Client: Here is the target, the bacterial UPF0251 protein SO_0727: MPRPKKCRQLSSCVPCSLFKPNGIPAANLSQILLAADEFEALELGDVQRLSQLEAAAQMGISRQTFGYLLASARQKVATAITQGLVLKLPTPNDKDPI

And here is the starting design, an 82-residue minibinder: SYFLAKLEKAQKAILKLRQEYAKKDPYSENVYISFLVSRAFRQYINDREKFREILKEIIEMARGKVDERVLEAVKAMLAVLQ

Computed backbone of the complex, before any changes:
Amino acid sequence: MPRPKKCRQLSSCVPCSLFKPNGIPAANLSQILLAADEFEALELGDVQRLSQLEAAAQMGISRQTFGYLLASARQKVATAITQGLVLKLPTPNDKDPI
Amino acid sequence: SYFLAKLEKAQKAILKLRQEYAKKDPYSENVYISFLVSRAFRQYINDREKFREILKEIIEMARGKVDERVLEAVKAMLAVLQ
């Protein structure tokens, strides 16, 4: 029985590193990689609903650059959903070293 | 206050480094770690104990994976909180 995942408040708290279609192993699916800047643009613009000017200021970038990042992030999410791809979230690429 | 001004200065330094590394490789650990620090700053600026804990975790995650300038900038921010 799946339960909704809690997104904790710190950067390492994202409990999943990807979203994918159910019932197909990730190794059998194509991937789209969401960069950290794209994830942040989506979070600030679409989840927190800051204006582009406010969100860009928090990221230390121009409003125009923020707009490009947000558009790219939206396209990647939509592509992953509509084409059944793995959406890989911004996490370390390797397993944790000990 | 002077304490808050120090934190904001440290955050601006990290954002500047993030922009430099994002131009080279937006998928790098340098950008990822800087992103995590920016999220922590927004979420915990008013909870110093939690902010310190999160920054310590970020430093341990970054050790051996990021440019020393990024790691030192995060350590500098942690030092302001102590």

Where do they meet?

Consultant: The site centers on a helical surface of the target, where acidic Asp37, Glu40 and Glu43 lie among nonpolar Ala36, Phe39, Leu44 and Met59. Target loops around Leu10 and Pro92 also take part. The binder has three helices, and the second supplies much of the interface. All structures and binding changes here come from computational prediction, not measurement.

Client: What does Y27D+E57D do in the first round?

Consultant: It is predicted to destabilize the complex. Binder Tyr27, in a loop, rests on target Leu33 and Ala35 and hydrogen-bonds to Lys76, while binder Glu57, in helix 3, touches target Leu10. Aspartate shortens both side chains and probably cannot replace the ring's packing, but the variant has no reliable pose to inspect.

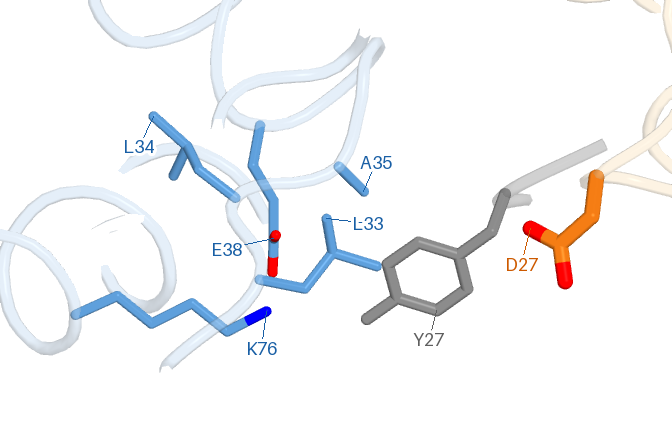
Y27D near target Leu33, Ala35 and Lys76, with the old side chain gray, the new one orange and target residues blue. Each close-up shows one of several predicted models, with close polar atoms joined by dashes; some don't hold up in repeat predictions, and the text doesn't count them.

Client: What about R18Y+Y32T+I54M?

Consultant: That variant is predicted to bind far more weakly, and its placement is uncertain. Binder Arg18, in helix 1, forms salt bridges with target Asp37 and Glu40, which neutral tyrosine cannot do. Binder Tyr32 lies against target Pro90 and Thr91, and binder Ile54 against target Leu10, so lost packing could also contribute.

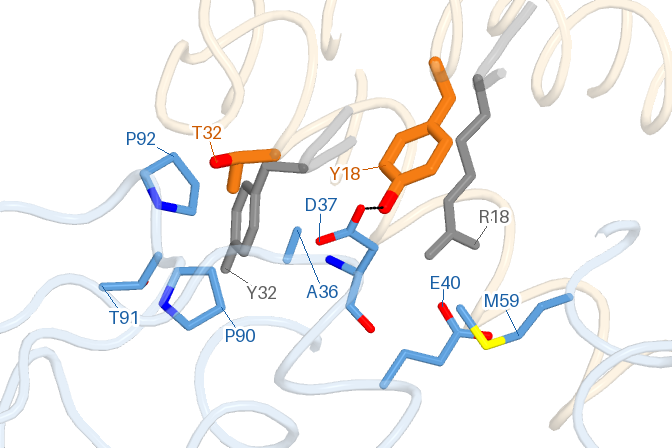
Y32T and R18Y, with target Asp37, Glu40, Pro90 and Thr91.

Client: And L36F alone?

Consultant: It is predicted to destabilize the complex. Binder Leu36, in helix 2, sits against target Ser11. A rigid aromatic ring may fit poorly beside that loop, though no dependable pose confirms it.

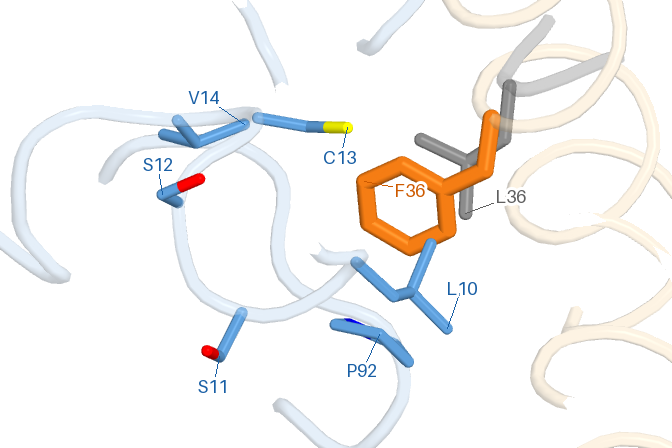
L36F beside target Leu10 through Val14 and Pro92.

Client: How does R42D fare?

Consultant: It is predicted to destabilize the complex greatly. Binder Arg42, in helix 2, forms a salt bridge with target Glu40, touches Leu44 and hydrogen-bonds to Gln58. The new contacts are unresolved, but aspartate likely loses that reach and brings a repelling charge toward Glu40.

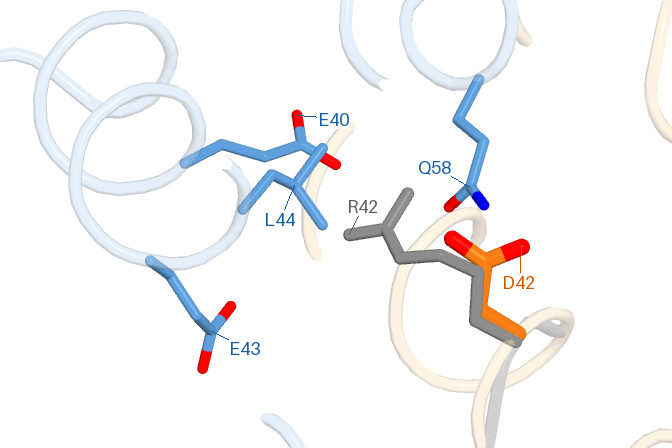
R42D laid onto the earlier design's pose, with target Glu40, Glu43, Leu44 and Gln58.

Client: What happens with Y27D+F35Y+E57I?

Consultant: The design is predicted to bind much more weakly, with no trustworthy pose. Binder positions 27 and 57 change again, and a hydroxyl is added to binder Phe35, which nestles against target Ala36, Phe39 and Glu40. Burying that polar group could be costly, but its effect is not isolated.

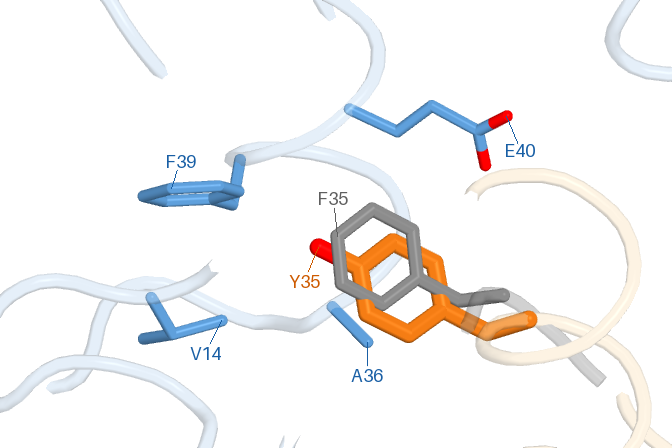
F35Y with target Val14, Ala36, Phe39 and Glu40.

Client: And Q43E?

Consultant: It is predicted to destabilize the complex severely. Binder Gln43, in helix 2, has no persistent target contact, and the variant cannot be placed reliably, so contacts do not explain this. Extra negative charge facing an acidic site is one possibility. The starting design remains the best design so far.

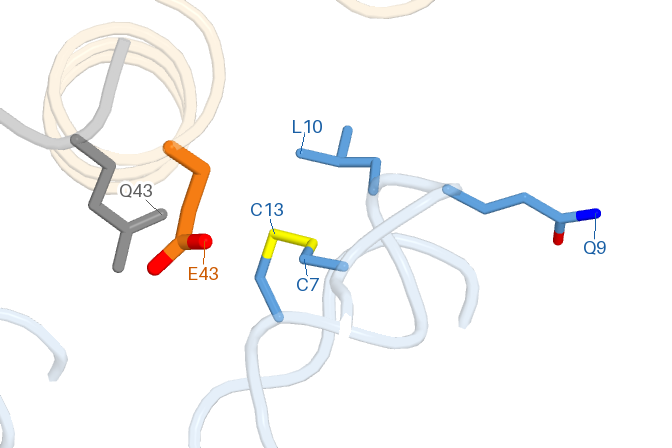
Q43E with target Cys7, Gln9, Leu10 and Cys13.

Client: What does F35M+K65R do?

Consultant: It is predicted to stabilize the complex, and both mutations carry forward. Binder Met35 keeps phenylalanine's partners, target Ala36, Phe39 and Glu40, perhaps fitting them more flexibly. In a binder loop, Lys65 touches target Pro97, whereas Arg65 hydrogen-bonds to target Asn93 and the backbone of Pro92. Binder Leu36 also gains contact with target Cys13. Either mutation could account for the gain.

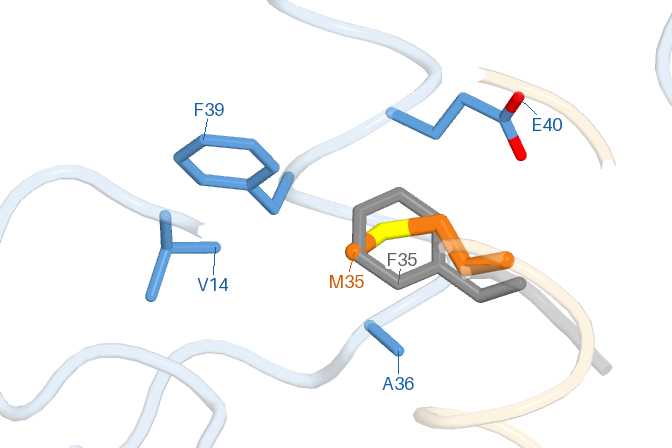
F35M with target Val14, Ala36, Phe39 and Glu40.

Client: From there, what about Q43T+E57L?

Consultant: It is predicted to bind more weakly. Binder Gln43 grazes target Ser11, while Thr43 has no regular partner. Binder position 57 moves from target Leu10 to Lys6 and Gln9, polar neighbors that may suit leucine poorly. Threonine is also less favorable in a helix.

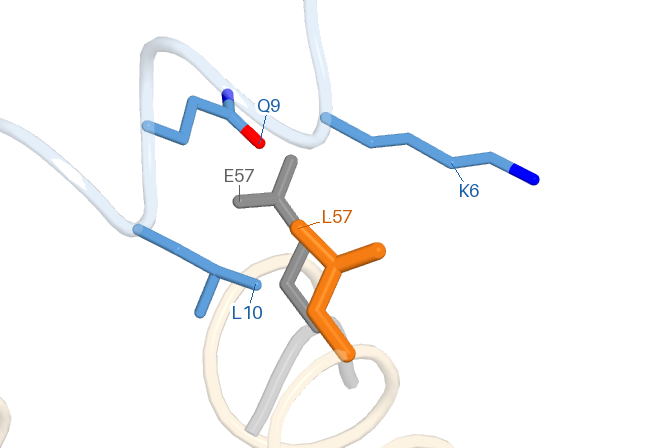
E57L with target Lys6, Gln9 and Leu10.

Client: And V31I?

Consultant: It is predicted to destabilize the complex. Either side chain at this helix 2 position only brushes target Ala36 and Asp37, and binder Glu29 even gains a hydrogen bond to the backbone of target Asn93. The contacts leave this result unexplained.

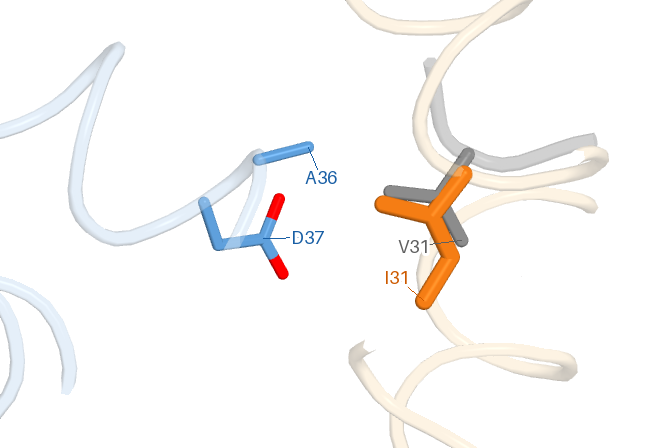
V31I beside target Ala36 and Asp37.

Client: How does the round with L15Y+R18Y go?

Consultant: The variant is predicted to bind far more weakly, and its pose is unsettled. In helix 1, binder Leu15 leans on target Met59, and binder Arg18 pairs with target Asp37 and Glu40. Both variants containing R18Y fare badly, which suggests the charge matters, although neither tests it alone.

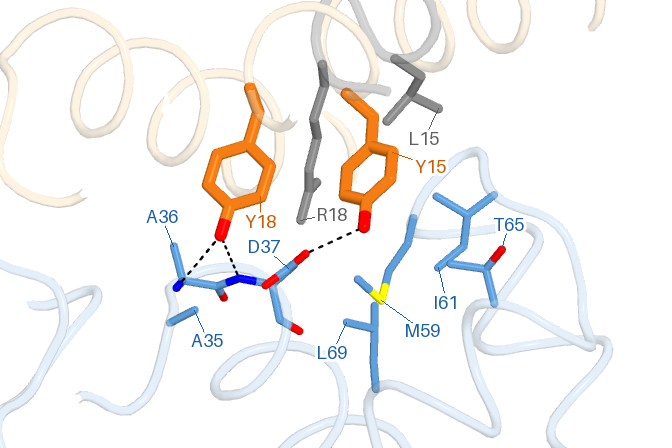
R18Y and L15Y, with target Asp37, Met59 and Ile61.

Client: What about L15M+Q43V?

Consultant: It is predicted to destabilize the complex greatly. It alters binder Leu15 against target Met59 and binder Gln43 at the edge of target Ser11. Valine cannot hydrogen-bond through its side chain and suits helices poorly, but without a credible pose the cause stays open.

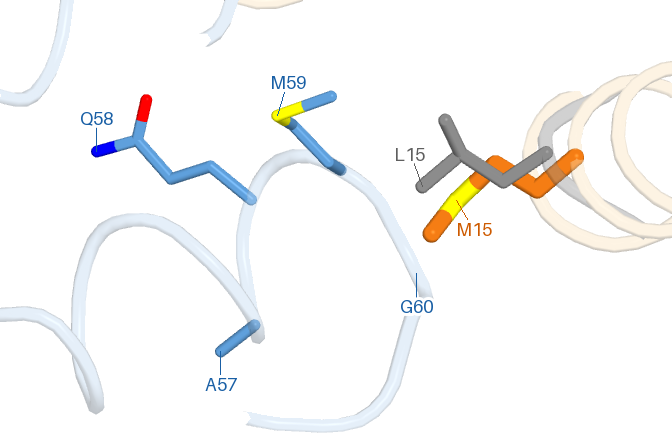
L15M with target Ala57, Gln58, Met59 and Gly60.

Client: And Y32V+R39N?

Consultant: That design is predicted to bind much more weakly. Binder Tyr32 spans target Val14, Ala36 and Pro90 through Pro92, while valine reaches only the prolines. Binder Arg39 forms a salt bridge with target Glu43 and hydrogen-bonds to the backbone of Ser12 and Cys13; asparagine holds none of these. The binder shifts, losing its Arg18 bridge to target Asp37 and its Glu29 contact with target Pro92. These helix 2 side chains seem too short to link the target's helical surface and loops.

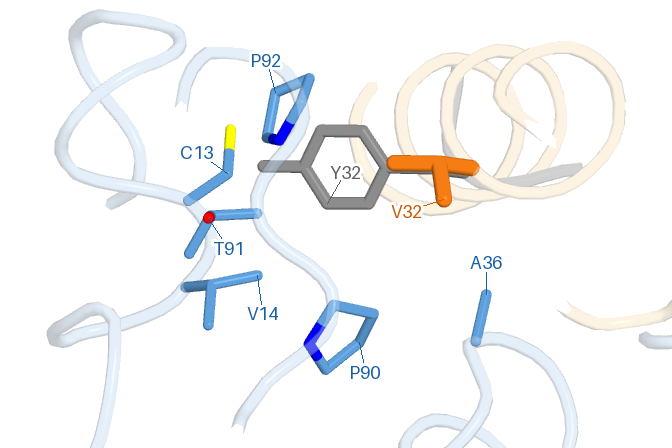
Y32V with target Val14, Ala36 and Pro90 through Pro92.

Client: What does E29P+S34M+E57Q do?

Consultant: It is predicted to stabilize the complex, giving a new best design so far. Binder Glu29 touches target Pro92, whereas Pro29 touches target Ile98. Binder position 34 has no lasting contact before or after, and Gln57 lets go of target Leu10. Contacts offer little explanation. Proline may steady the start of helix 2, or shedding negative charge may suit the acidic site.

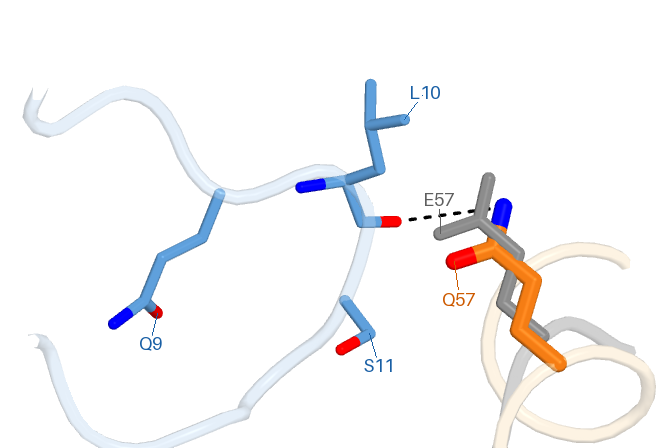
E57Q with target Gln9, Leu10 and Ser11.

Client: And Y2E?

Consultant: The design is predicted to bind more tightly, so Y2E is kept. Neither residue at this helix 1 position engages the target. Elsewhere, binder Pro29 gains packing against target Thr91 and Pro92, and binder Tyr32 against target Ala36. The effect is presumably indirect, and it shows that added negative charge is not always unfavorable.

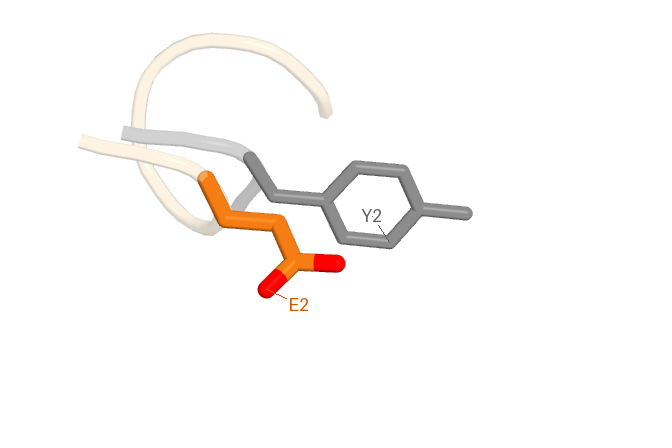
Y2E, with no target residue close enough to be drawn.

Client: What about Q19F+Y32T+A40I?

Consultant: It is predicted to destabilize the complex severely. Binder position 19 still touches target Ile61, and binder position 40 still skims target Cys13. But Tyr32's broad packing on target Ala36 and Leu89 through Pro92 dwindles to glancing contact. The binder shifts and gains some contacts elsewhere, while its Pro29 and Ile33 leave target Pro92. Losing the ring is a plausible cause, though not an isolated one.

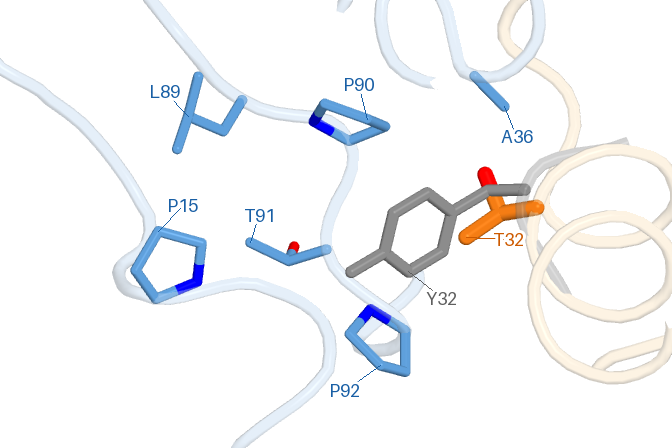
Y32T with target Pro15, Ala36 and Leu89 through Pro92.

Client: How does M61Q fare?

Consultant: It is predicted to bind more weakly. Binder Met61, in helix 3, lies against target Val14 and Pro92. Glutamine instead hydrogen-bonds to the backbone of target Ser12, and binder Tyr32 loses target Ala36 and Leu89. The new bond, even with some packing gained elsewhere, apparently cannot replace a nonpolar link between the target's loops.

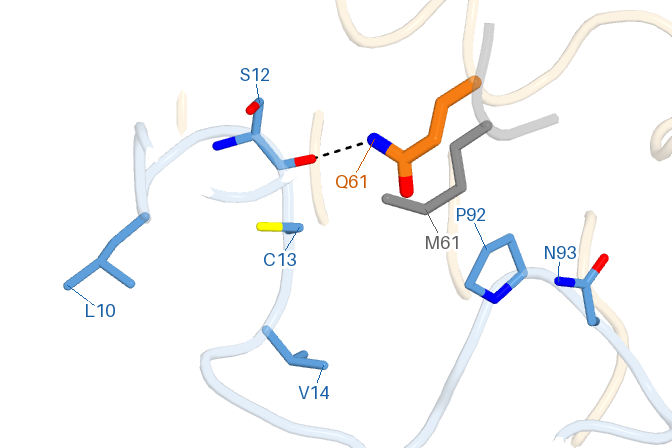
M61Q with target Ser12, Val14 and Pro92.

Client: And Y27F+P29R+R39F?

Consultant: It is predicted to destabilize the complex greatly. Binder Phe27 keeps target Leu33 and Ala35 but lacks the hydroxyl for Lys76. Binder Arg29 exchanges packing on target Thr91 and Pro92 for a salt bridge with Asp94. The binder's new Phe39 touches target Phe39, Glu40 and Glu43, without arginine's salt bridge or backbone hydrogen bonds, and the pose moves. The new contacts seem a poor trade for that polar network.

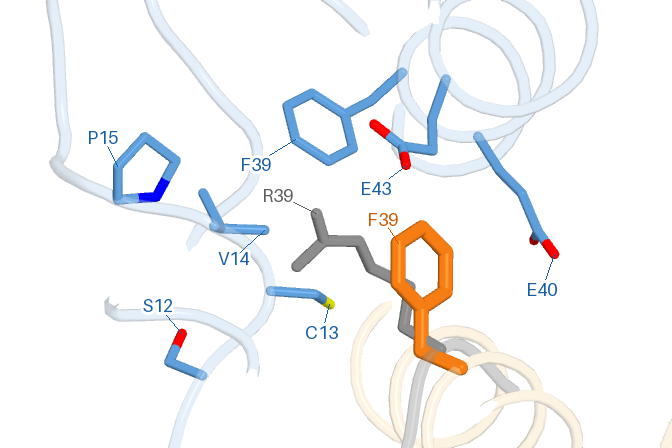
R39F with target Ser12, Cys13, Phe39, Glu40 and Glu43.

Client: What happens with Y27A+P29N?

Consultant: The variant is predicted to bind far more weakly. Binder Ala27 no longer reaches target Leu33, Ala35 or Lys76. Binder Asn29 keeps target Pro92 and hydrogen-bonds to the Asn93 backbone, and binder Arg65 gains a salt bridge with target Asp94, but binder Tyr32 and Ile33 lose packing. Again, new polar contacts appear not to make up for lost packing.

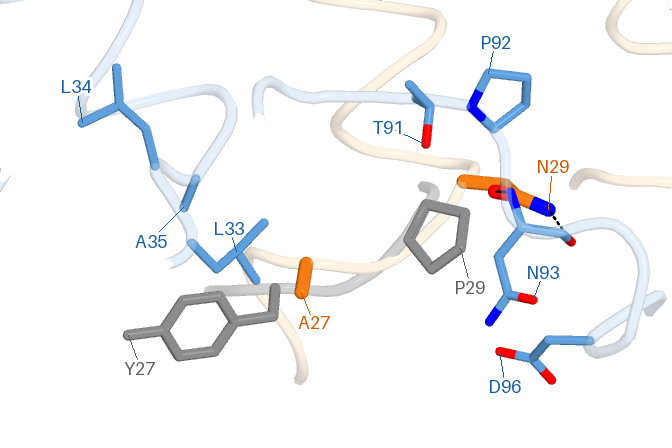
P29N and Y27A, with target Leu33, Ala35, Pro92 and Asn93.

Client: Which design is best overall?

Consultant: The one carrying Y2E+E29P+S34M+F35M+E57Q+K65R, which has a confidently modelled interface and is predicted to bind far more tightly than the start: SEFLAKLEKAQKAILKLRQEYAKKDPYSPNVYIMMLVSRAFRQYINDREKFREILKQIIEMARGRVDERVLEAVKAMLAVLQ

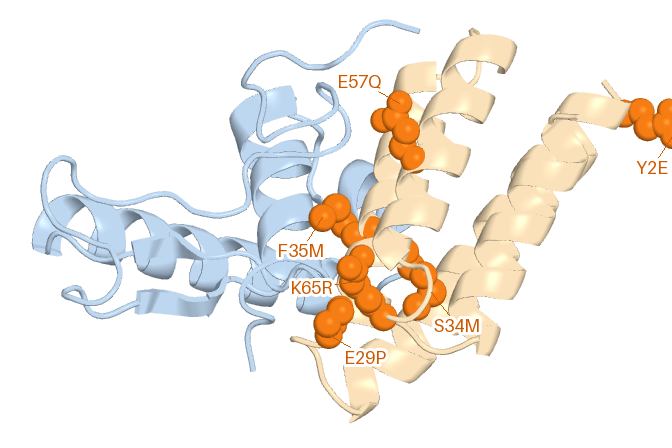
The final complex, with the target pale blue, the binder pale orange and side chains that differ from the start as orange spheres.

Client: So what does this target want from a binder?

Consultant: The predictions favor long, positive side chains facing its acids: binder Arg18 for target Asp37 and Glu40, binder Arg39 for target Glu43, and binder Arg42 for target Glu40. Of these, only Arg42 is tested alone.

Around them, they favor broad packing. Binder Tyr27 covers target Leu33 and Ala35 while bonding to Lys76, and binder Tyr32 covers target Leu89 through Pro92. Nonpolar binder Leu15, Pro29, Met35, Leu36 and Met61 fill out the surface, and neutral binder Gln43 ends up hydrogen-bonded to target Ser12.

Single mutations argue against aspartate at binder position 42, glutamate at 43, phenylalanine at 36, isoleucine at 31 and glutamine at 61. Combined mutations suggest, less directly, that the interface tyrosines should not be shrunk and that binder Arg18 and Arg39 should keep their charge.